# A minibinder interface on an Amycolatopsis GIY-YIG protein

The target was a GIY-YIG domain-containing protein from Amycolatopsis. Its site comprised an exposed strand edge, an adjacent, largely hydrophobic surface and the surrounding loops. All structures and binding outcomes were predicted computationally, and none was measured.

Target sequence: MRAHIAGAASLMRPVLDLPAGGLEVCTVSVLRLDRASSTPAAAVYVTWGPRGDCRYVGSVRRLQDATAVRTRVREHLRRRPERRANWAAVTVLPVFTATSLEMLRRCEGWVALALGPIEGTAHPVIDMENPVAGLAM

Starting binder, 72 residues: ALYRRWLQRAFDLLVPGDPELRAAFEAFVEEVEAEAAAAEEEEPDEVRLRLDGDTLTATDSNGRVRRLRRRR

Modelled complex:
Amino acid sequence: MRAHIAGAASLMRPVLDLPAGGLEVCTVSVLRLDRASSTPAAAVYVTWGPRGDCRYVGSVRRLQDATAVRTRVREHLRRRPERRANWAAVTVLPVFTATSLEMLRRCEGWVALALGPIEGTAHPVIDMENPVAGLAM
Amino acid sequence: ALYRRWLQRAFDLLVPGDPELRAAFEAFVEEVEAEAAAAEEEEPDEVRLRLDGDTLTATDSNGRVRRLRRRR
């Protein structure tokens, strides 16, 4: 299941691959988040450790905040300072802003299932035997 | 380096199941690392990957752009 990183992108494709534009992801060093381009107002984000291990998967939807991912990551580092040593980079997976909060959380769950983050809390329950259950496939 | 590992993970999220494009992307990442090392420069702060149909565009914050096209 964790070896299926490409599978997470496929499950998210209906949300990420918009007719007007291509699918885009952005990876930014945590130490230089202030230098990053603006991030989308709605996204799933992934934090990586110094060795490329997946540390945390989350999502954010702050429609009035072009820096939503940066702000959220900084909140995590403020609340859990030990993560400053363990979080080296962030990959941002923008989602269409019309995406419902429920679908955004499901996308977070699919990415977490695919990547197996070392840190984090509960994500929406995904049936590991049938990860596509509940989708109109 | 750390830059390469992060980009490889991001590529896997974006482009499922294309070993030719993956190889081309990895060659691009190696080129960026080699150029930075030779110039004693910092690695880029940000890399954007955009997939438009069959074309993957990689753009870094140091101004490097590479377009990689899937083959049929």
């Amino acid at each position: 299941m964790r070896a299926h990183i490409a599978g997470a992108a496929s499950l998210m494709r209906p949300v990420l691959d918009l007719p007007a534009g291509g699918l885009e992801v952005c990876t930014v060093s945590v130490l230089r988040l202030d230098r990053a381009s603006s991030t989308p107002a709605a996204a799933v984000y992934v934090t990586w450790g110094p060795r490329g291990d997946c540390r945390y998967v989350g999502s954010v939807r702050r429609l009035q905040d072009a820096t939503a991912v940066r702000t959220r990551v900084r909140e995590h580092l403020r609340r859990r300072p030990e993560r400053r040593a363990n979080w080296a980079a962030v990959t941002v997976l923008p989602v269409f802003t019309a995406t419902s909060l429920e679908m955004l959380r499901r996308c977070e769950g699919w990415v977490a299932l695919a990547l197996g983050p070392i840190e984090g809390t509960a994500h929406p329950v995904i049936d590991m035997e049938n990860p596509v259950a509940g989708l109109a496939m | 380096a750390l830059y390469r590992r992060w980009l490889q993970r991001a590529f896997d999220l974006l482009v499922p199941g294309d070993p030719e494009l993956r190889a081309a992307f990895e060659a691009f990442v190696e080129e960026v690392e080699a150029e930075a090392a030779a110039a004693e420069e910092e690695e880029p702060d940000e890399v954007r990957l955009r997939l438009d149909g069959d074309t993957l565009t990689a753009t870094d914050s140091n101004g490097r752009v590479r377009r990689l096209r899937r083959r049929r």

Initially, binder residues 45 to 51 paired through their backbone with target Ser29, Thr27, Val25 and Leu23. The binder's first helix placed Trp6 and Arg9 against target Trp48, and Leu13 and Leu14 against aliphatic side chains. Each candidate was made from, and compared with, the best design so far.

## The paired strand and its neighbours

L13V+R48V+L51W amounted to a predicted downgrade to binding. Binder Leu13 had rested on target Ile5, Leu93 and Leu115, Arg48 had formed a salt bridge with target Glu24, and Leu51 had paired with target Leu23. The candidate could not be placed reliably, so lost packing and charge pairing remained only possible explanations.

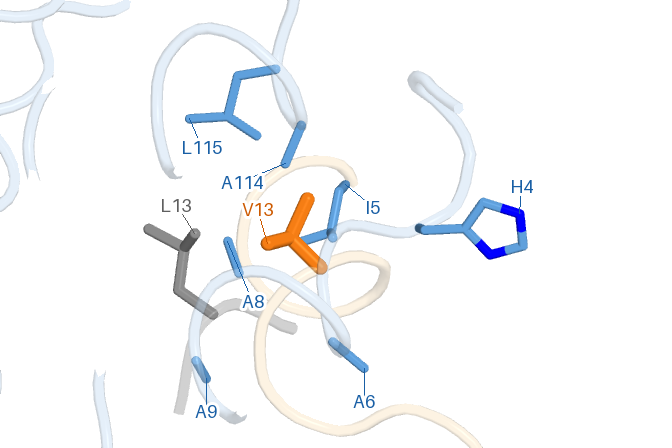
L13V overlaid on the earlier pose near target Ile5, Ala9 and Leu115, with the old side chain gray, the new one orange and target residues blue. Dashes in these pictures mark polar contacts in a single prediction; the discussion ignores those that don't recur across predictions.

With E46R+L49M+D52N, predicted binding came out weaker than for the starting design. Binder Glu46 had hydrogen-bonded to both the side chain and backbone of target Ser37, Leu49 had packed against target Val25, and Asp52 had been peripheral. No dependable pose emerged, but arginine could hardly have replaced glutamate as a hydrogen-bond acceptor.

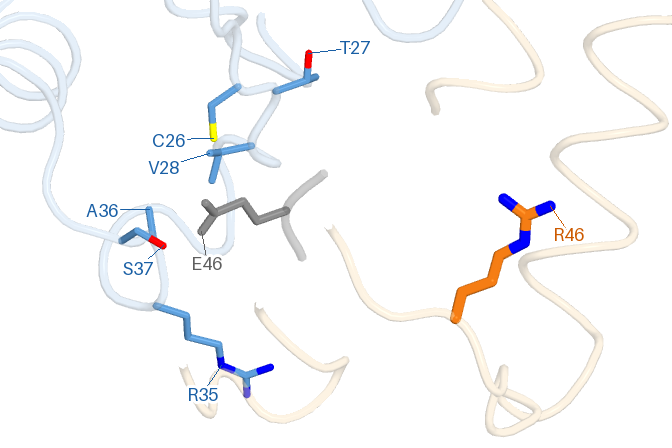
E46R overlaid on the earlier pose beside target Cys26, Arg35 and Ser37.

Under E42R+D45R+L51Y, modelled binding was essentially unaffected, and the starting design was retained. Binder positions 42 and 45 lost steady contact, including salt bridges to target Arg32 and Arg35, while Tyr51 preserved the backbone bond to target Leu23. Those salt bridges therefore appeared dispensable, at least in this combination.

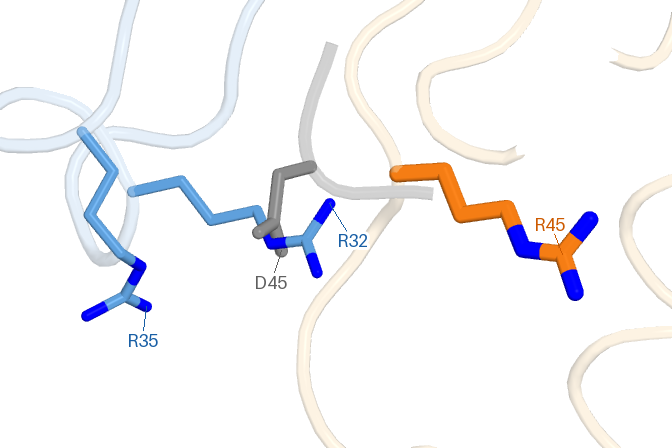
D45R with target Arg32 and Arg35.

R9V+E46Q+L49Y represented a downgrade to computed binding. Binder Arg9 had lain against target Trp48 and bonded to the backbone of target Gly52, a reach that valine lacks. The other mutations removed the charge beside target Ser37 and added bulk beside target Val25. Without a reliable pose, the new contacts were unknown.

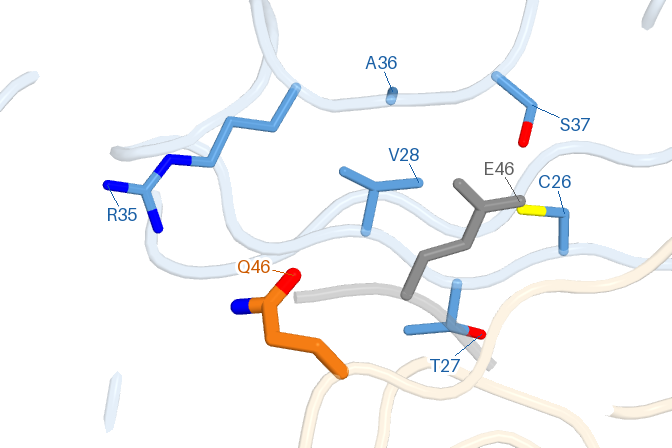
E46Q overlaid on the earlier pose near target Cys26, Val28 and Ser37.

## The first helix and the flanking loops

With Y3T+G17P+R50N, predicted binding came out stronger, and all three mutations were carried forward. Binder Pro17 met target Ala6, where glycine had made no steady contact. Asn50 only grazed the target strand that arginine had packed against, and position 3 remained unengaged.

Backbone hydrogen bonds also appeared from binder Asp12 to target Gly7 and from binder Leu13 to target Ala8 and Ala9, although binder Pro16 left target Ala6 and some contacts with target Arg35 lapsed. Proline may have stiffened the loop after the helix in a useful shape, but its effect was not isolated.

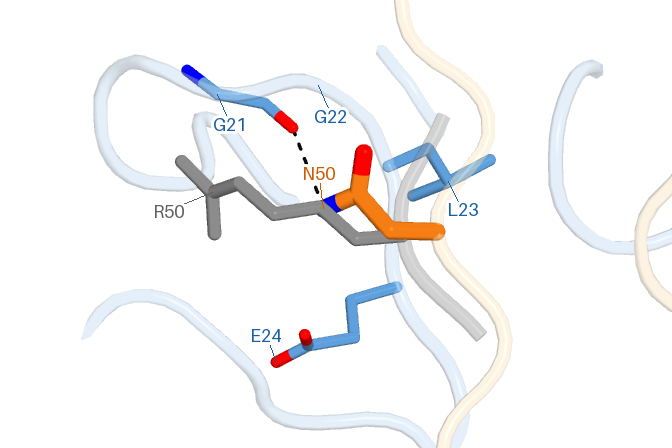
R50N alongside target Gly21, Gly22, Leu23 and Glu24.

Under R9L+L13V+L14N, computed binding was far worse. Binder Leu13 had covered target Leu93, and Leu14 had covered target Leu23 and Val25. Shortening one and making the other polar plausibly weakened this hydrophobic patch, while leucine at position 9 could not reproduce arginine's side-chain hydrogen bonding. No trustworthy pose was available to check this.

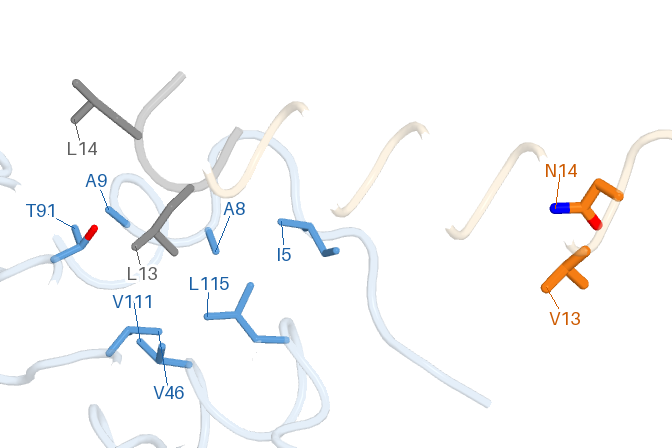
L14N and L13V overlaid on the earlier pose among target Ile5, Ala9, Val46 and Leu115.

A10L+D12V+D45E was a large downgrade to predicted binding. Binder Ala10 had just reached target Val25, Thr27 and Thr91, so leucine may have crowded that space. Binder Asp12 and Asp45 had made backbone bonds to target Gly7 and Ser29, respectively, and valine is poorly suited to helices. The candidate's placement was too uncertain to distinguish these effects.

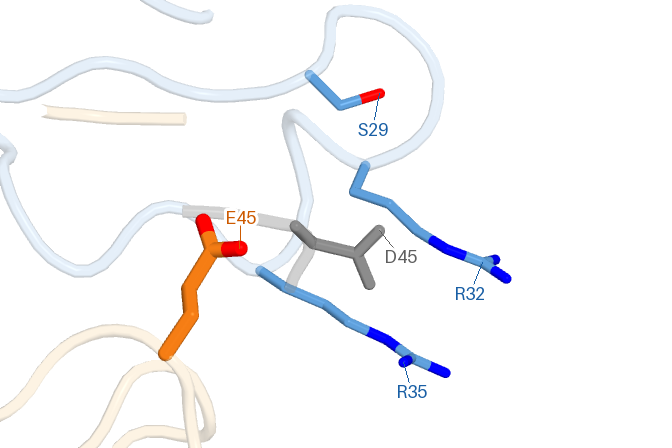
D45E overlaid on the earlier pose with target Ser29, Arg32 and Arg35.

With V15I+E46F, modelled binding came out far weaker than for the best design so far. Binder Val15 had held target Gly7 through its backbone, which isoleucine could in principle also do. Phenylalanine, however, could not replace the hydrogen bonds from binder Glu46 to target Ser37. That seemed the likelier cause, although no reliable complex was obtained.

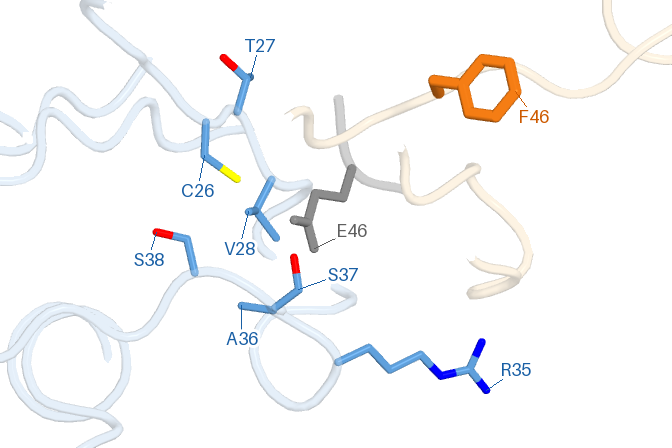
E46F overlaid on the earlier pose near target Cys26, Val28 and Ser37.

Under E46M+L49I, predicted binding was far worse, and the pose was unresolved. Methionine offered a flexible chain for target Cys26 and Val28, but no carboxylate for target Ser37. Isoleucine moved the branch point of the side chain that had rested on target Val25. Either change could have contributed.

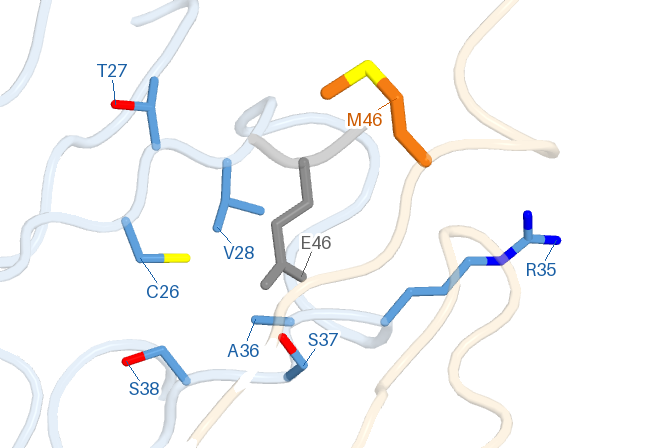
E46M overlaid on the earlier pose beside target Val28, Ala36 and Ser37.

W6Q+E43L amounted to a large upgrade to predicted binding, and both mutations were kept. Binder Trp6 had touched target Trp48, Pro50, Ala88 and Ala89. The smaller Gln6 still met Trp48 and Ala89 and preserved the hydrogen bond to the backbone of target Gly49. Binder position 43 made no steady contact before or after.

Nearby, binder Leu2 gained packing against target Val28, Thr3 bonded to the backbone of target Pro50, and Arg9 settled against target Gly52. Removing the bulky indole may have let the helix seat better, although E43L could not be excluded as a contributor.

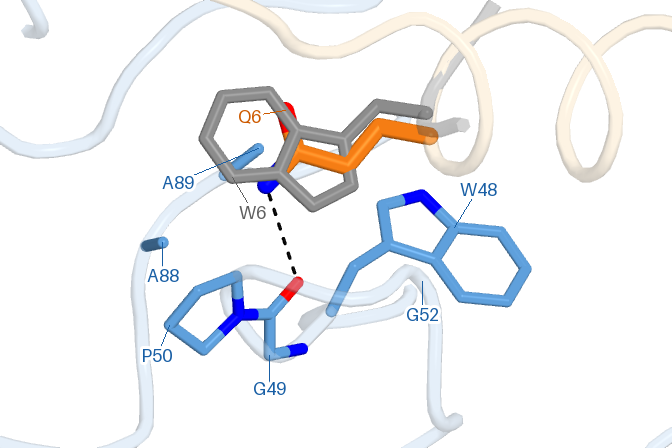
W6Q among target Trp48, Gly49, Pro50 and Ala89.

## The helix face and the strand side chains

With A10G+N50R, computed binding came out about equal to the best design so far, and neither mutation was adopted. Binder Asn50, which by then hydrogen-bonded to target Glu24, gave way to an arginine that formed a salt bridge there and reached target Pro19. Binder Gly10, like alanine, only skimmed the target. Gains and losses elsewhere may have balanced out.

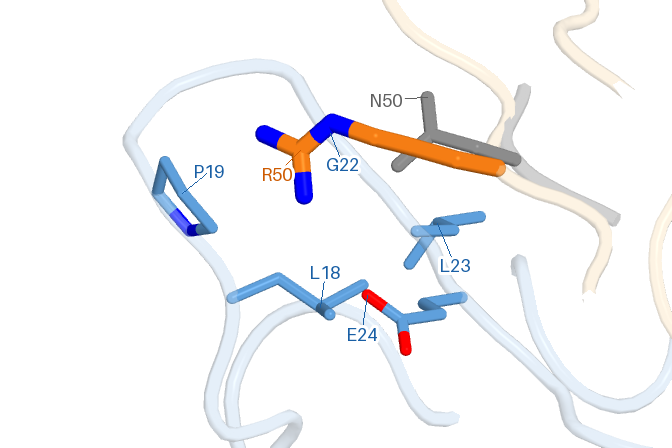
N50R near target Pro19, Gly22 and Glu24.

Under A1V+R9P+V47A, modelled binding was far worse. Binder Pro9 still touched target Trp48 and Gly52 but lost the hydrogen bond to the latter. The bonds from binder Thr3 and Gln6 to the same target loop also disappeared, consistent with proline distorting the helix. Binder Val1 remained marginal, and Ala47 kept its backbone pairing with target Thr27.

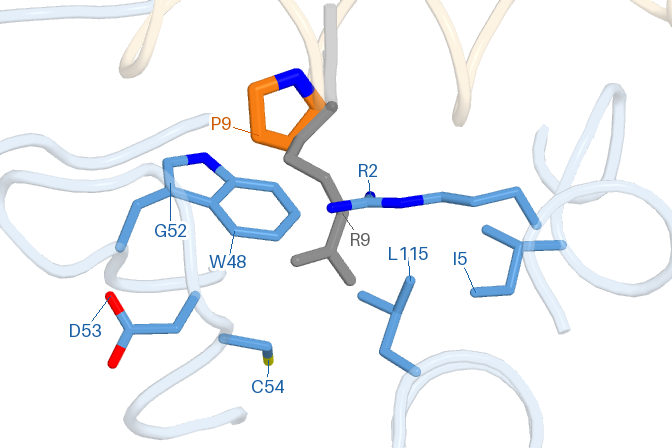
R9P beside target Trp48, Gly52 and Cys54.

Q6G+R9H+E46D represented a large downgrade to computed binding. The mutations removed or shortened binder side chains that had hydrogen-bonded to target Gly49, Gly52 and Ser37, respectively. Aspartate conserved the charge but may have lacked the reach, and glycine may have loosened the helix. No credible pose supported a firmer assignment.

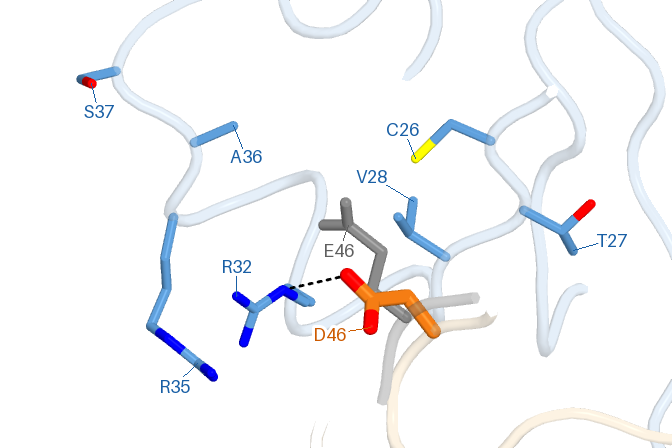
E46D with target Cys26, Val28 and Ser37.

With R5A+N50R+D60T, predicted binding came out stronger, and this candidate became the best design so far. Binder Ala5 kept the contact with target Arg51 while removing a positive charge beside it, which may have relieved repulsion. The restored Arg50 lay against target Pro19 and Glu24 in place of asparagine's hydrogen bond, and position 60 stayed off the interface. Since N50R had brought no net gain alongside A10G, R5A was a plausible but unproven contributor.

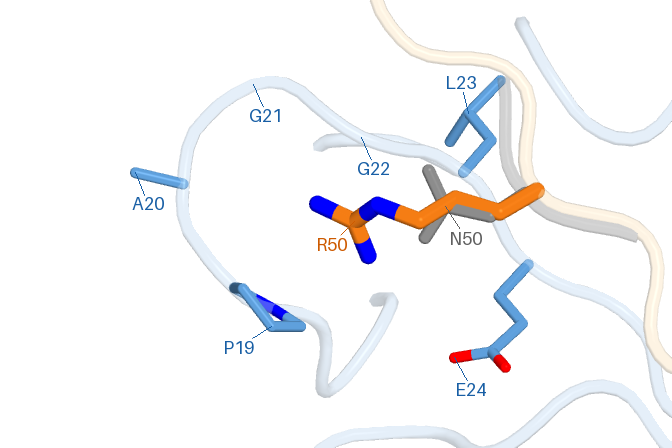
N50R alongside target Pro19, Leu23 and Glu24.

Under A10G+V32L+N62R, computed binding was about the same, and the mutations were not kept. Binder Gly10 remained in faint contact with target Val25, Thr27 and Thr91, while positions 32 and 62 had no lasting partners on the target. Binder Arg48 lost its salt bridge to target Glu24, suggesting that this pair was not essential, although binder Asp12 gained contact with target Ile5.

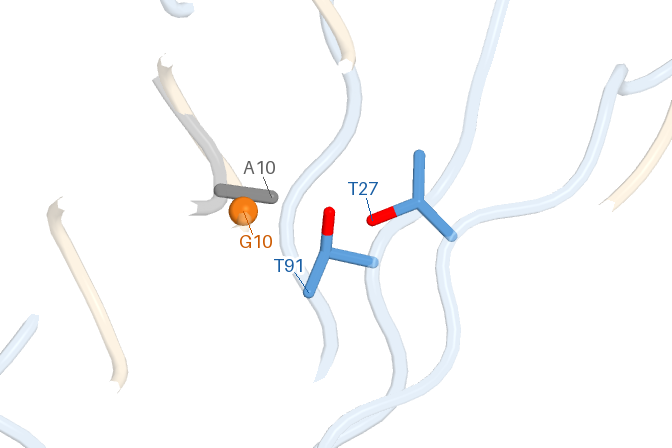
A10G opposite target Thr27 and Thr91.

L14Y+R48K was effectively neutral for predicted binding and was set aside. Binder Tyr14 stayed on target Val25, gave up packing against target Leu23 and gained a backbone hydrogen bond to target Arg13. Binder Lys48 preserved the salt bridge to target Glu24. Backbone bonds from binder Asp12 and Leu13 to target residues 7 to 9 were lost without evident net cost.

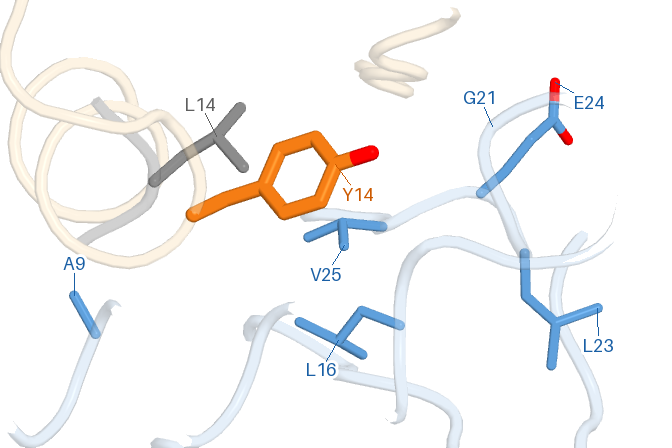
L14Y near target Ala9, Leu23 and Val25.

With D12N+E46S+L49I, modelled binding came out far weaker than for the best design so far. Binder Ser46 touched only target Cys26, losing Val28 and Ser37, and Asn12 no longer held target Gly7. Binder Ile49 paired with target Leu23 instead of Val25, suggesting that the strand had slipped out of its former alignment.

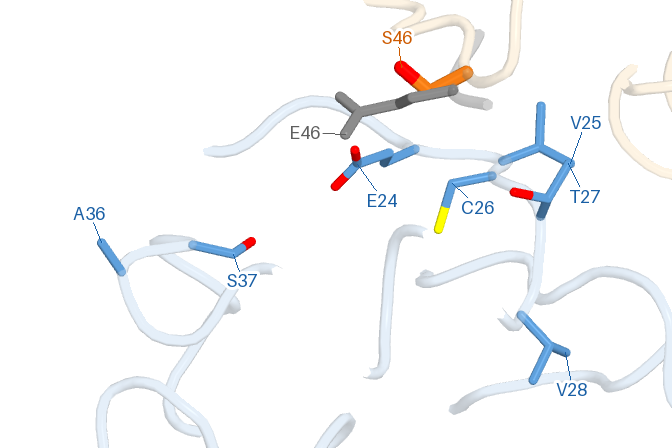
E46S beside target Cys26, Val28 and Ser37.

## The interface as a whole

The best design overall carried Y3T+R5A+W6Q+G17P+E43L+D60T, with position 50 returned to arginine. Its predicted binding was far better than that of the starting design, and its interface was modelled with confidence.

Final sequence: ALTRAQLQRAFDLLVPPDPELRAAFEAFVEEVEAEAAAAEEELPDEVRLRLDGDTLTATTSNGRVRRLRRRR

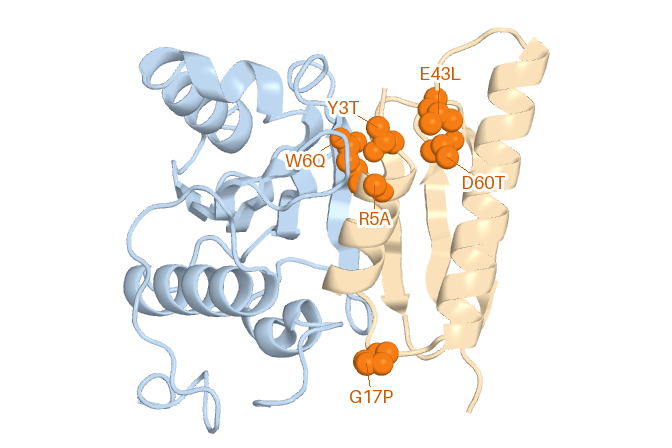
The final complex, with the target pale blue, the binder pale orange and side chains that differ from the start as orange spheres.

The predictions favored a binder strand paired along target Leu23 to Ser29, with Glu46 reaching target Ser37 and Leu49 covering target Val25. Every candidate that replaced Glu46 fared worse, although all carried other mutations, and Leu49 was never changed independently of it.

On the binder helix, they favored a small, uncharged residue at position 5, glutamine over tryptophan at 6, and arginine at 9 against target Trp48 and Gly52. They also favored a small residue at 10, leucine at 13, a large hydrophobic or aromatic side chain at 14, and proline at 17 in the following loop. These preferences were all inferred from combined mutations.

Salt bridges to target Glu24, Arg32 and Arg35 appeared more negotiable. The changes to avoid, on these predictions, were proline within the helix, bulk at position 10, smaller side chains at 13 and 14, and replacement of Arg9 or Glu46, even by residues of similar chemistry.